The target is a fimbrial protein from Pantoea rodasii, and its site poses a mixed problem. Two strands expose backbone that wants hydrogen-bonding partners. Between them lie greasy side chains, with charged residues of both signs around them. A binder has to satisfy the backbone, cover the grease and match the charges all at once. Everything here, poses and binding effects alike, is computed; nothing has been measured.

Target sequence: MTVGVGEDGNATVNVLSGDTDTDFVRVSVSKVINPGTPKEEETKINDFTENDLAVTPMKMAIPPGMTRVVRLVSIIPPARETTWRVYFESVTADAFNNVPATAARSKTAQVGISIVWGALVHVAPEHVVARANYKAGTGELINTGTIRLPLSQVETCDVSNQCEQKKVTATVYPGMHFTVKNMHFRPENHYRIKYKNWITGKEEEVSLLPENPGAKH

Starting binder, a 66-residue minibinder: MIFLKDDDDDDDDDFVLMIRITLKLPGTDEEVIEFKKPWKDFGGDPDKIAEFIKEKVKEVLEKVLQ

The binder answers with two strands of its own. Strand 1 runs along target L16, and strand 2 pairs with the target from Q110 to G118. Between them is a long acidic loop, D6 to D14. A helix behind adds V57 against target I113. Binder R20 forms a salt bridge with target E89, and binder K36 forms one with target E42.

### Round 1: D12Q/V16Y/I19A/K24E

D12, in the acidic loop, hydrogen-bonds to target T2. On strand 2, V16 lies against R85 and pairs with G118, I19 grazes I113 and S114, and K24 pairs with Q110 through its backbone. The way I see it, D12Q/V16Y/I19A/K24E is a predicted non-event for binding, and the parent stays. The pose shifts: Y16 now hydrogen-bonds to R85, covers Y87 and G118, and pairs with V116 instead. Q12 loses T2, and E24 loses its backbone pairing. Gains and losses probably offset each other.

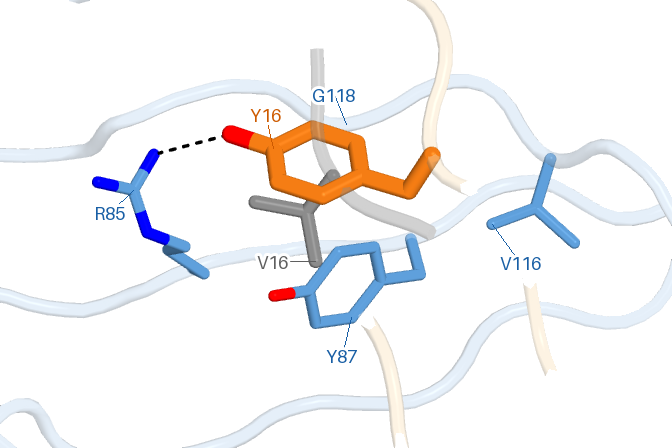
V16Y near target R85, Y87, V116 and G118, with the old side chain gray, the new one orange, the target's residues blue, and the old binder laid onto the new pose. These views use one predicted model apiece and draw its polar contacts as dashes; some don't hold up in repeat predictions, and the text doesn't count them.

### Round 2: K5E/V16I

K5, on strand 1, only brushes target M1, V13 and N14. V16 has the R85 and G118 contacts described above. Modelled against the target, variant K5E/V16I shows no real change in affinity, so the parent stays. E5 pairs with N14 through its backbone and rests on L16, while I16 repeats what valine did. Isoleucine is only slightly larger than valine and just as nonpolar, which may be why little moves.

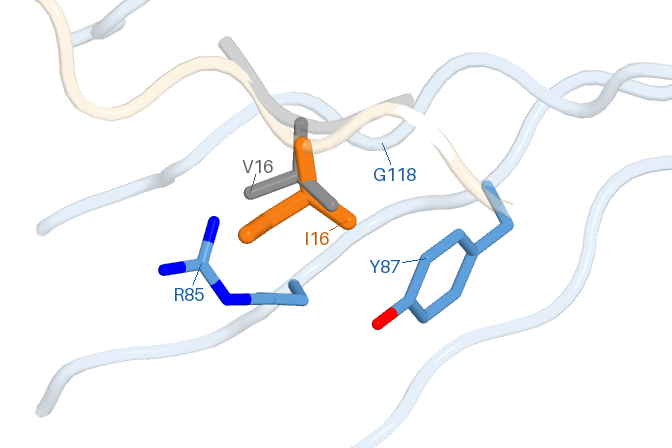
V16I beside target R85, Y87 and G118.

### Round 3: K5R/I53A

K5 is edited again, this time to another positive residue. I53, on the helix, lightly touches target I115. With K5R/I53A, the predicted affinity of the binder for the target stays about where it was, and the parent is kept. R5 makes the same contacts that glutamate made there, pairing with N14 and resting on L16, so the sign of the charge appears to matter little. A53 has no steady contact, but the contact it replaces was already slight.

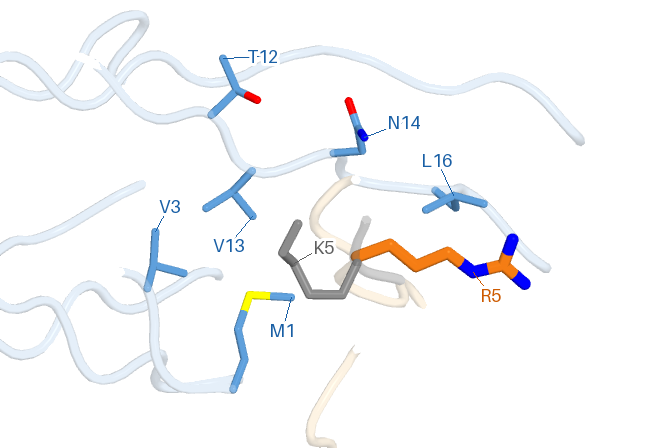
K5R near target M1, V3, T12, V13, N14 and L16.

### Round 4: M1Y/D6P/L17I/I21N

Binder M1 makes a backbone hydrogen bond to D23, and D6 grazes T12 where the loop begins. On strand 2, L17 covers I115 and W117, and I21 grazes G112. The way I see it, M1Y/D6P/L17I/I21N is a predicted loss for binding, and the parent stays. The model gives no trustworthy placement for this variant, so there are no new contacts to read and no way to say which edit is responsible.

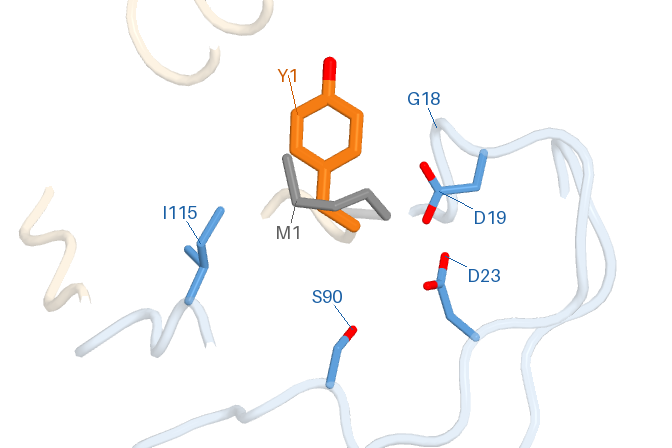
M1Y near target G18, D19, D23, S90 and I115.

### Round 5: M1L/D9R/V16I/L23H

Binder M1 is edited again, now to leucine. D9, in the loop, has no steady contact, V16 is as before, and L23 brushes Q110 and V111. Modelled against the target, variant M1L/D9R/V16I/L23H has about the same affinity, and the parent stays. L1 bonds through its backbone to G18, D19 and D23. I16 and H23 keep the old contacts, and R9 still finds no partner. Elsewhere, K36 gains a hydrogen bond to Y87 while L17 lets go of I115. Leucine is nonpolar like methionine, which may explain why the first position accepts it.

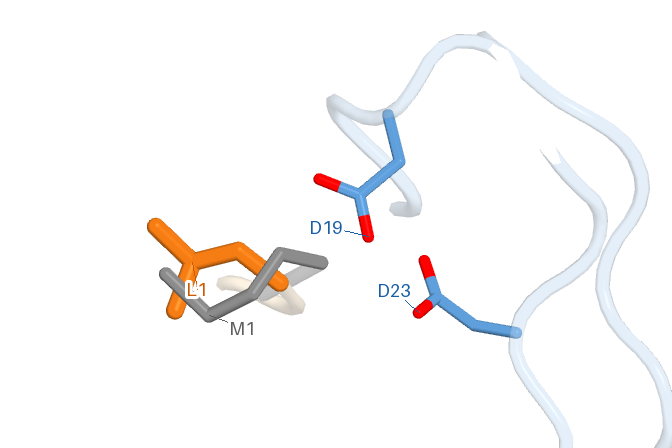
M1L near target D19 and D23.

### Round 6: F15L/V16I

F15 opens strand 2 and lies against target M1; V16 is its neighbor. With F15L/V16I, the predicted affinity of the binder for the target rises by a large margin, and this design becomes the new parent. L15 covers both target M1 and W117, and L4 on strand 1 now reaches W117 too. K36 also bonds to Y87. Since V16I brought no gain in its two earlier combinations, F15L is the likelier source, perhaps because the smaller leucine fits better beside these nonpolar neighbors. It was never tested alone.

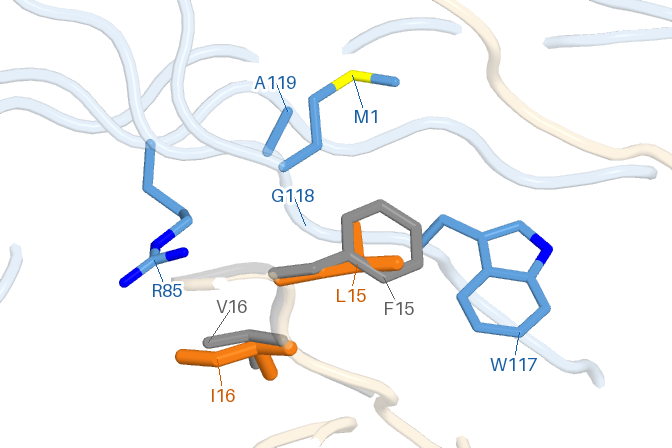
F15L and V16I near target M1, R85, W117, G118 and A119.

### Round 7: L4N/L15N/M18L/K24R

L4 sits amid target M1, V13, V15, F88 and W117. L15 covers M1 and W117, M18 lies on Y87 and V116, and K24 pairs with Q110. The way I see it, L4N/L15N/M18L/K24R is a large predicted loss for binding, and the parent stays. N4 keeps only a backbone pairing with N14. N15 bonds to the backbone of M1 and L120, L18 lets go of Y87, and R24 pairs as lysine did. Placing polar amides among nonpolar side chains is the likely cost, though the edits aren't separated.

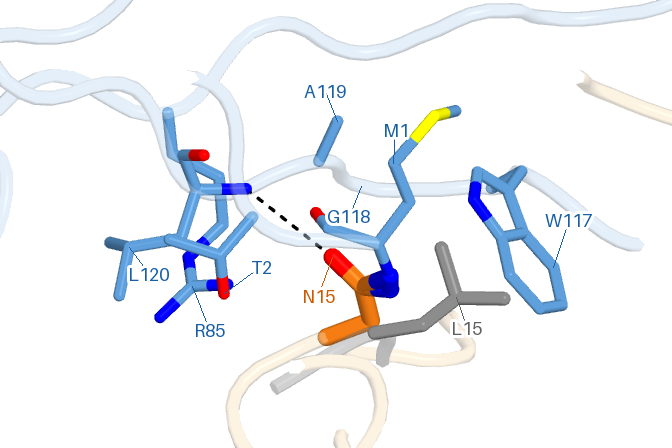
L15N near target M1, T2, R85, W117, G118, A119 and L120.

### Round 8: L4I/R20Y

L4 keeps its nonpolar surroundings but becomes isoleucine. R20, mid-strand, holds the salt bridge with E89. Modelled against the target, variant L4I/R20Y shows a large loss in affinity, and the parent stays. I4 touches everything L4 did. Y20 rests on S114 and V116 and keeps its backbone pairing, but it carries no positive charge to answer E89. That lost salt bridge is the most visible damage, although L4I may contribute.

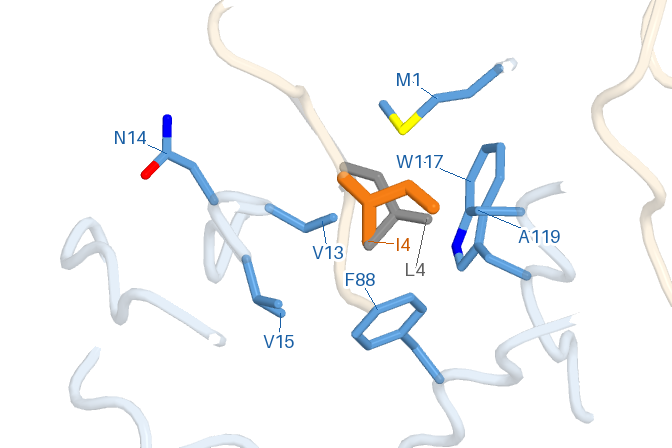
L4I near target M1, V13, N14, V15, F88, W117 and A119.

### Round 9: L4I/L17F/I19Y/I21P

L4I returns with three strand 2 edits: L17 rests on W117, I19 grazes S114 and I115, and I21 grazes V111 and G112. With L4I/L17F/I19Y/I21P, the predicted affinity of the binder for the target falls sharply, and the parent stays. No reliable pose emerges, so the contacts can't assign blame. Proline is a plausible suspect, since it has no backbone N-H and tends to disrupt strands.

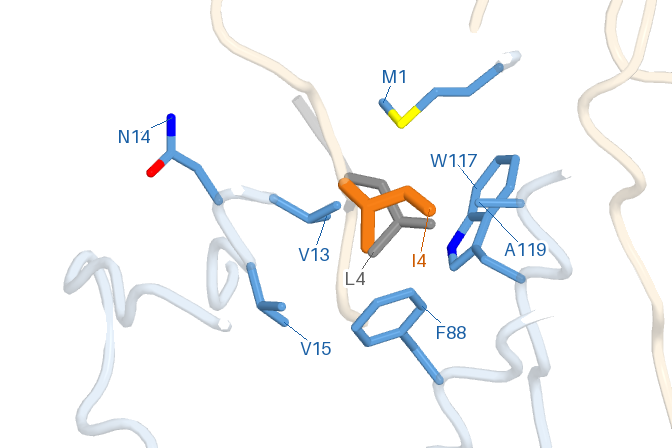
L4I near target M1, V13, N14, V15, F88, W117 and A119.

### Round 10: D11T/D13E/K24A/L25I

D11 has no steady contact and D13 only grazes target M1. K24 pairs with Q110, and L25, just past strand 2, brushes A109. The way I see it, D11T/D13E/K24A/L25I is a predicted non-event for binding, and the parent stays. T11 and E13 merely graze M1, and I25 still brushes A109. A24 keeps the pairing and adds A103. What K24 supplies seems to come mostly from its backbone, which alanine also has.

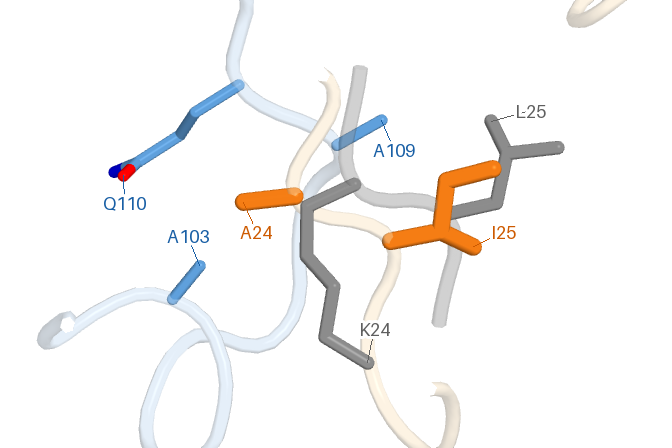
K24A and L25I near target A103, A109 and Q110.

### Round 11: D14M/M18F/L25I/E34N

D14, at the loop's end, bonds to T2 through its side chain and to R85 through its backbone, and lies on L120. M18 covers Y87 and V116, L25 brushes A109, and E34 on strand 3 brushes K44. Modelled against the target, variant D14M/M18F/L25I/E34N shows a large loss in affinity, and the parent stays. The pose can't be trusted, so any reason is tentative: methionine at 14 can't replace aspartate's hydrogen bond to T2.

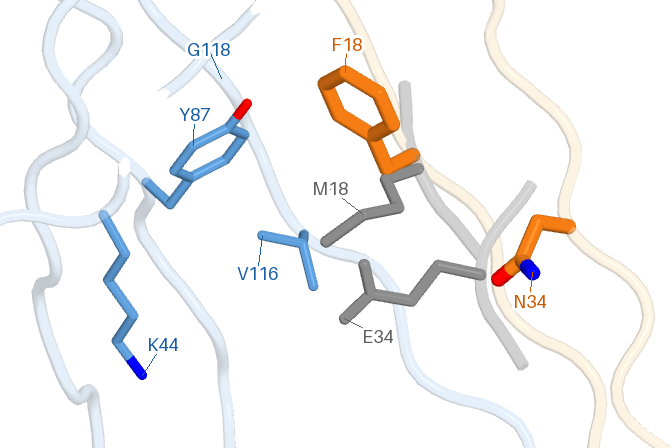
M18F and E34N near target K44, Y87, V116 and G118.

### Round 12: F3K/D6N/D14N/W39Y

F3, on strand 1, pairs with L16 and rests on G18. D6 lies on target M1 and V3, D14 is as above, and W39, in a loop, covers W117. With F3K/D6N/D14N/W39Y, the predicted affinity of the binder for the target rises clearly, and this design becomes the new parent. K3 keeps the pairing, N14 keeps all of its partners, and Y39 still covers W117. N6 adds a side-chain hydrogen bond to the backbone of T12, which may help, but no edit is isolated.

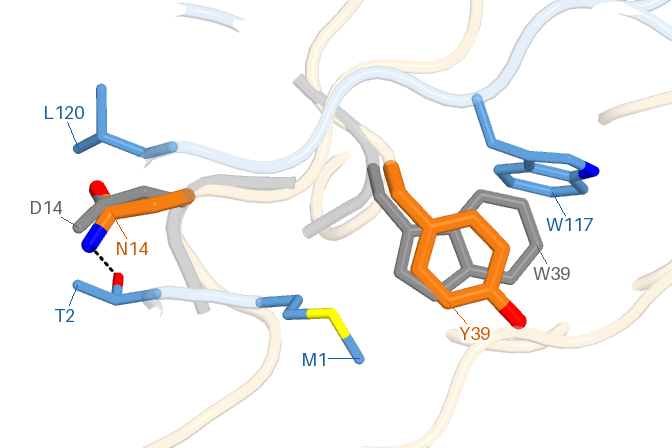
D14N and W39Y near target M1, T2, W117 and L120.

### Round 13: L4M/L15F/I19A/K24L

L4 and L15 sit in the nonpolar patch, I19 grazes S114 and I115, and K24 pairs with Q110. The way I see it, L4M/L15F/I19A/K24L is a large predicted loss for binding, and the parent stays. M4 gives up V15. F15 spreads onto G118 and A119, A19 keeps only S114, and L24 adds A101 and S106. Most contacts survive or grow, so they don't explain a drop this large.

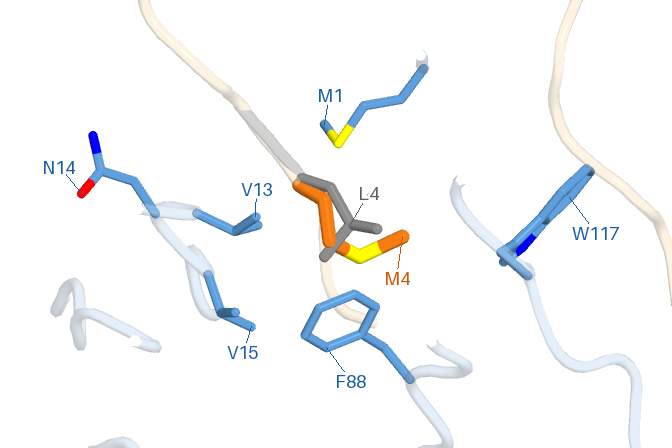
L4M near target M1, V13, N14, V15, F88 and W117.

### Round 14: M1K/D9M/I16Y/R20H

Binder M1 pairs with G18, and D9 grazes T2. I16 lies on R85 and pairs with G118, and R20 bridges to E89. Modelled against the target, variant M1K/D9M/I16Y/R20H shows a large loss in affinity, and the parent stays. The pose shifts, with Y16 pairing with V116, and N14 loses T2, R85 and L120. K1 adds a backbone bond to D23, and M9 reaches target M1. H20 keeps a hydrogen bond to E89 but not the salt bridge, a likely part of the cost because histidine is a weaker positive charge than arginine.

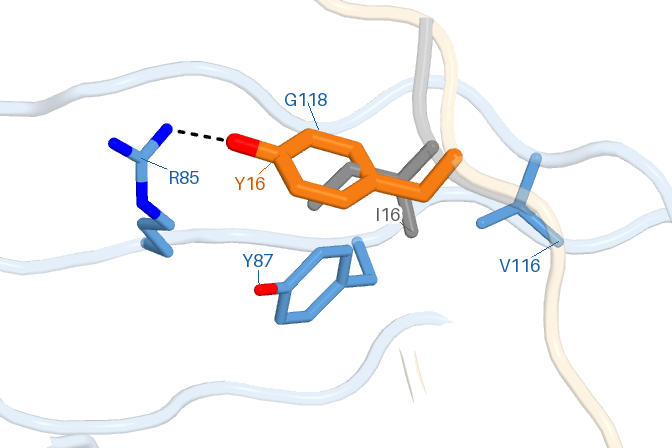
I16Y near target R85, Y87, V116 and G118, with the old binder laid onto the new pose.

### Round 15: D7P/D11S/D12Y/L61M

D7 has no steady contact, D11 pairs with target M1 through its backbone, and D12 grazes M1. On the helix, L61 grazes V111. With D7P/D11S/D12Y/L61M, the predicted affinity of the binder for the target rises clearly, and this design becomes the new parent. Y12 pairs with M1 and covers it, D13 pairs with M1 as well, and M61 settles on V111. P7 and S11 make only light contacts. Tyrosine's larger, aromatic surface against M1 is a plausible contributor, not an isolated one.

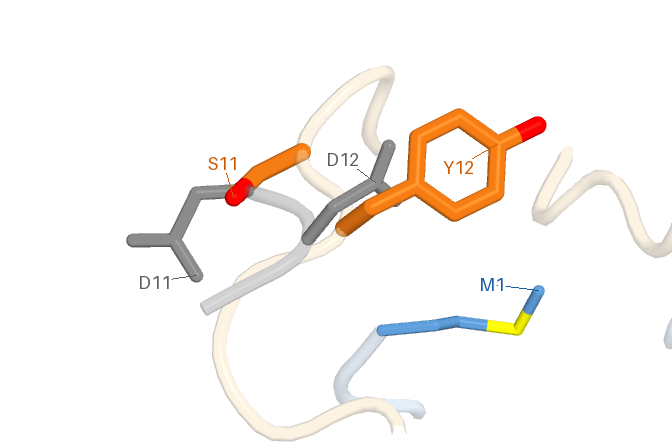
D12Y and D11S near target M1.

### Round 16: K5E/G43H

K5 pairs with N14, and G43 sits in a loop away from the target. The way I see it, K5E/G43H is a predicted non-event for binding, and the parent stays. E5 keeps the pairing and rests on L16, while H43 touches nothing steadily. As before, the charge at position 5 appears to have no strong partner.

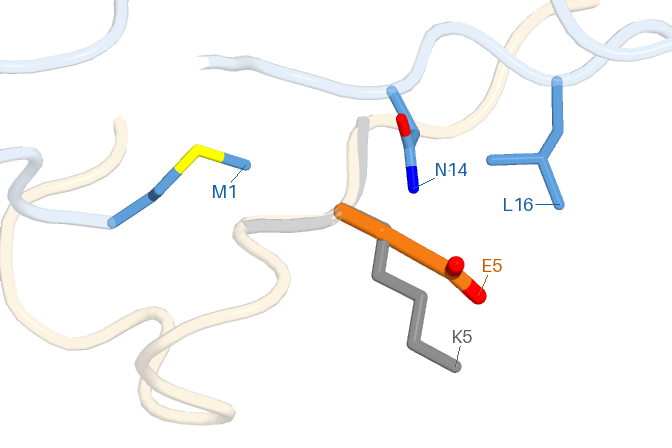
K5E near target M1, N14 and L16.

### Round 17: L4W/S11Y/I16Y/M18W

L4 sits in its nonpolar patch, S11 grazes target M1 and T2, I16 pairs with G118, and M18 covers Y87 and V116. Modelled against the target, variant L4W/S11Y/I16Y/M18W shows a large loss in affinity, and the parent stays. There is no dependable pose. Adding this much aromatic bulk at once may simply be more than the interface can hold.

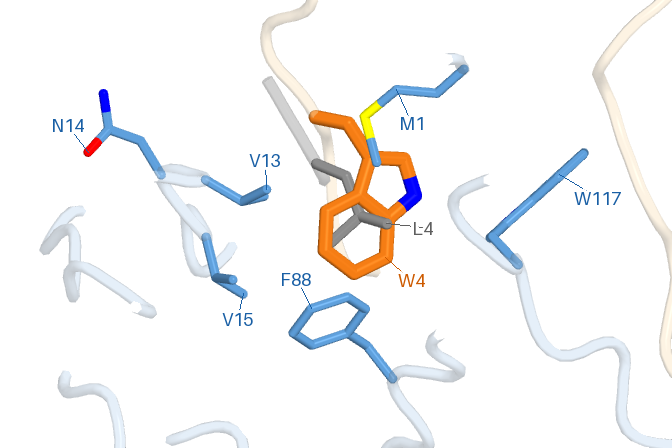
L4W near target M1, V13, N14, V15, F88 and W117.

### Round 18: I16E/K24G/P26F/V64F

I16 and K24 pair with G118 and Q110. P26 covers S106 and T108, and V64, on the helix, has no steady contact. With I16E/K24G/P26F/V64F, the predicted affinity of the binder for the target falls, and the parent stays. E16 bonds to Y87 and keeps G118 but comes close to E42, and this pairing of like charges is a likely cost. G24 still pairs, F26 loses S106, and F64 stays idle.

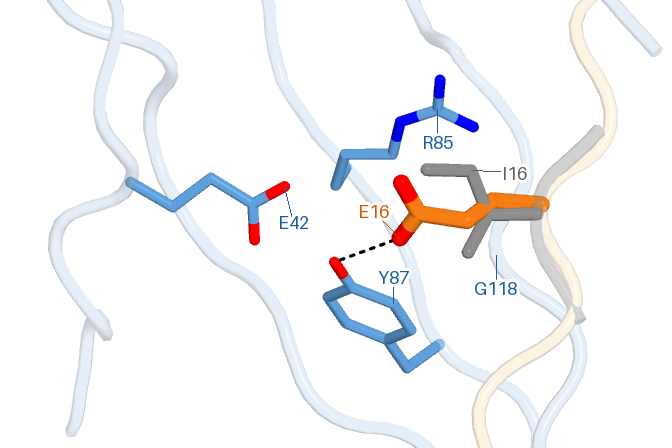
I16E near target E42, R85, Y87 and G118.

### What this target wants

The best design is the one from round 15, predicted to bind far better than the start.

Final binder: MIKLKNPDDDSYDNLILMIRITLKLPGTDEEVIEFKKPYKDFGGDPDKIAEFIKEKVKEVMEKVLQ

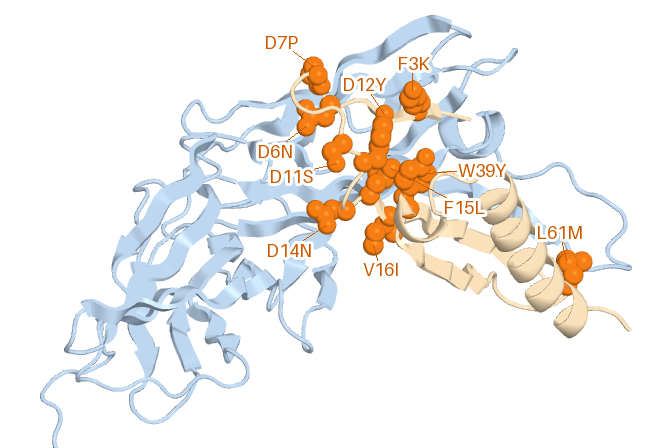
The whole final complex, target pale blue and binder pale orange, with the side chains that differ from the start shown as orange spheres.

The predictions favor a nonpolar core at binder positions 4 and 15, facing target M1 and W117, with L4 also reaching V13, V15 and F88. Leucine is the safest choice at both: every other residue tried at 4, and both replacements for L15, came in combinations that fell badly, though never alone. M18, over Y87 and V116, also looks best left as it is.

Position 20 wants arginine to answer E89; tyrosine and histidine both appeared in large losses. Position 16 suits a modest nonpolar residue. Tyrosine there was neutral once but later accompanied large losses, and glutamate came with a loss.

In the loop, asparagine at 14 keeps the hydrogen bond to T2, asparagine at 6 can bond to target backbone, and tyrosine at 12 covers M1. All three arrived in improved combinations, so their individual shares are unknown. Y39 over W117 carries the same doubt.

Positions 5 and 24 mostly serve through their backbone and look tolerant. What to avoid, as far as the predictions go, is polar side chains in the nonpolar core, negative charge near E42, proline within strand 2, and several bulky aromatics added together.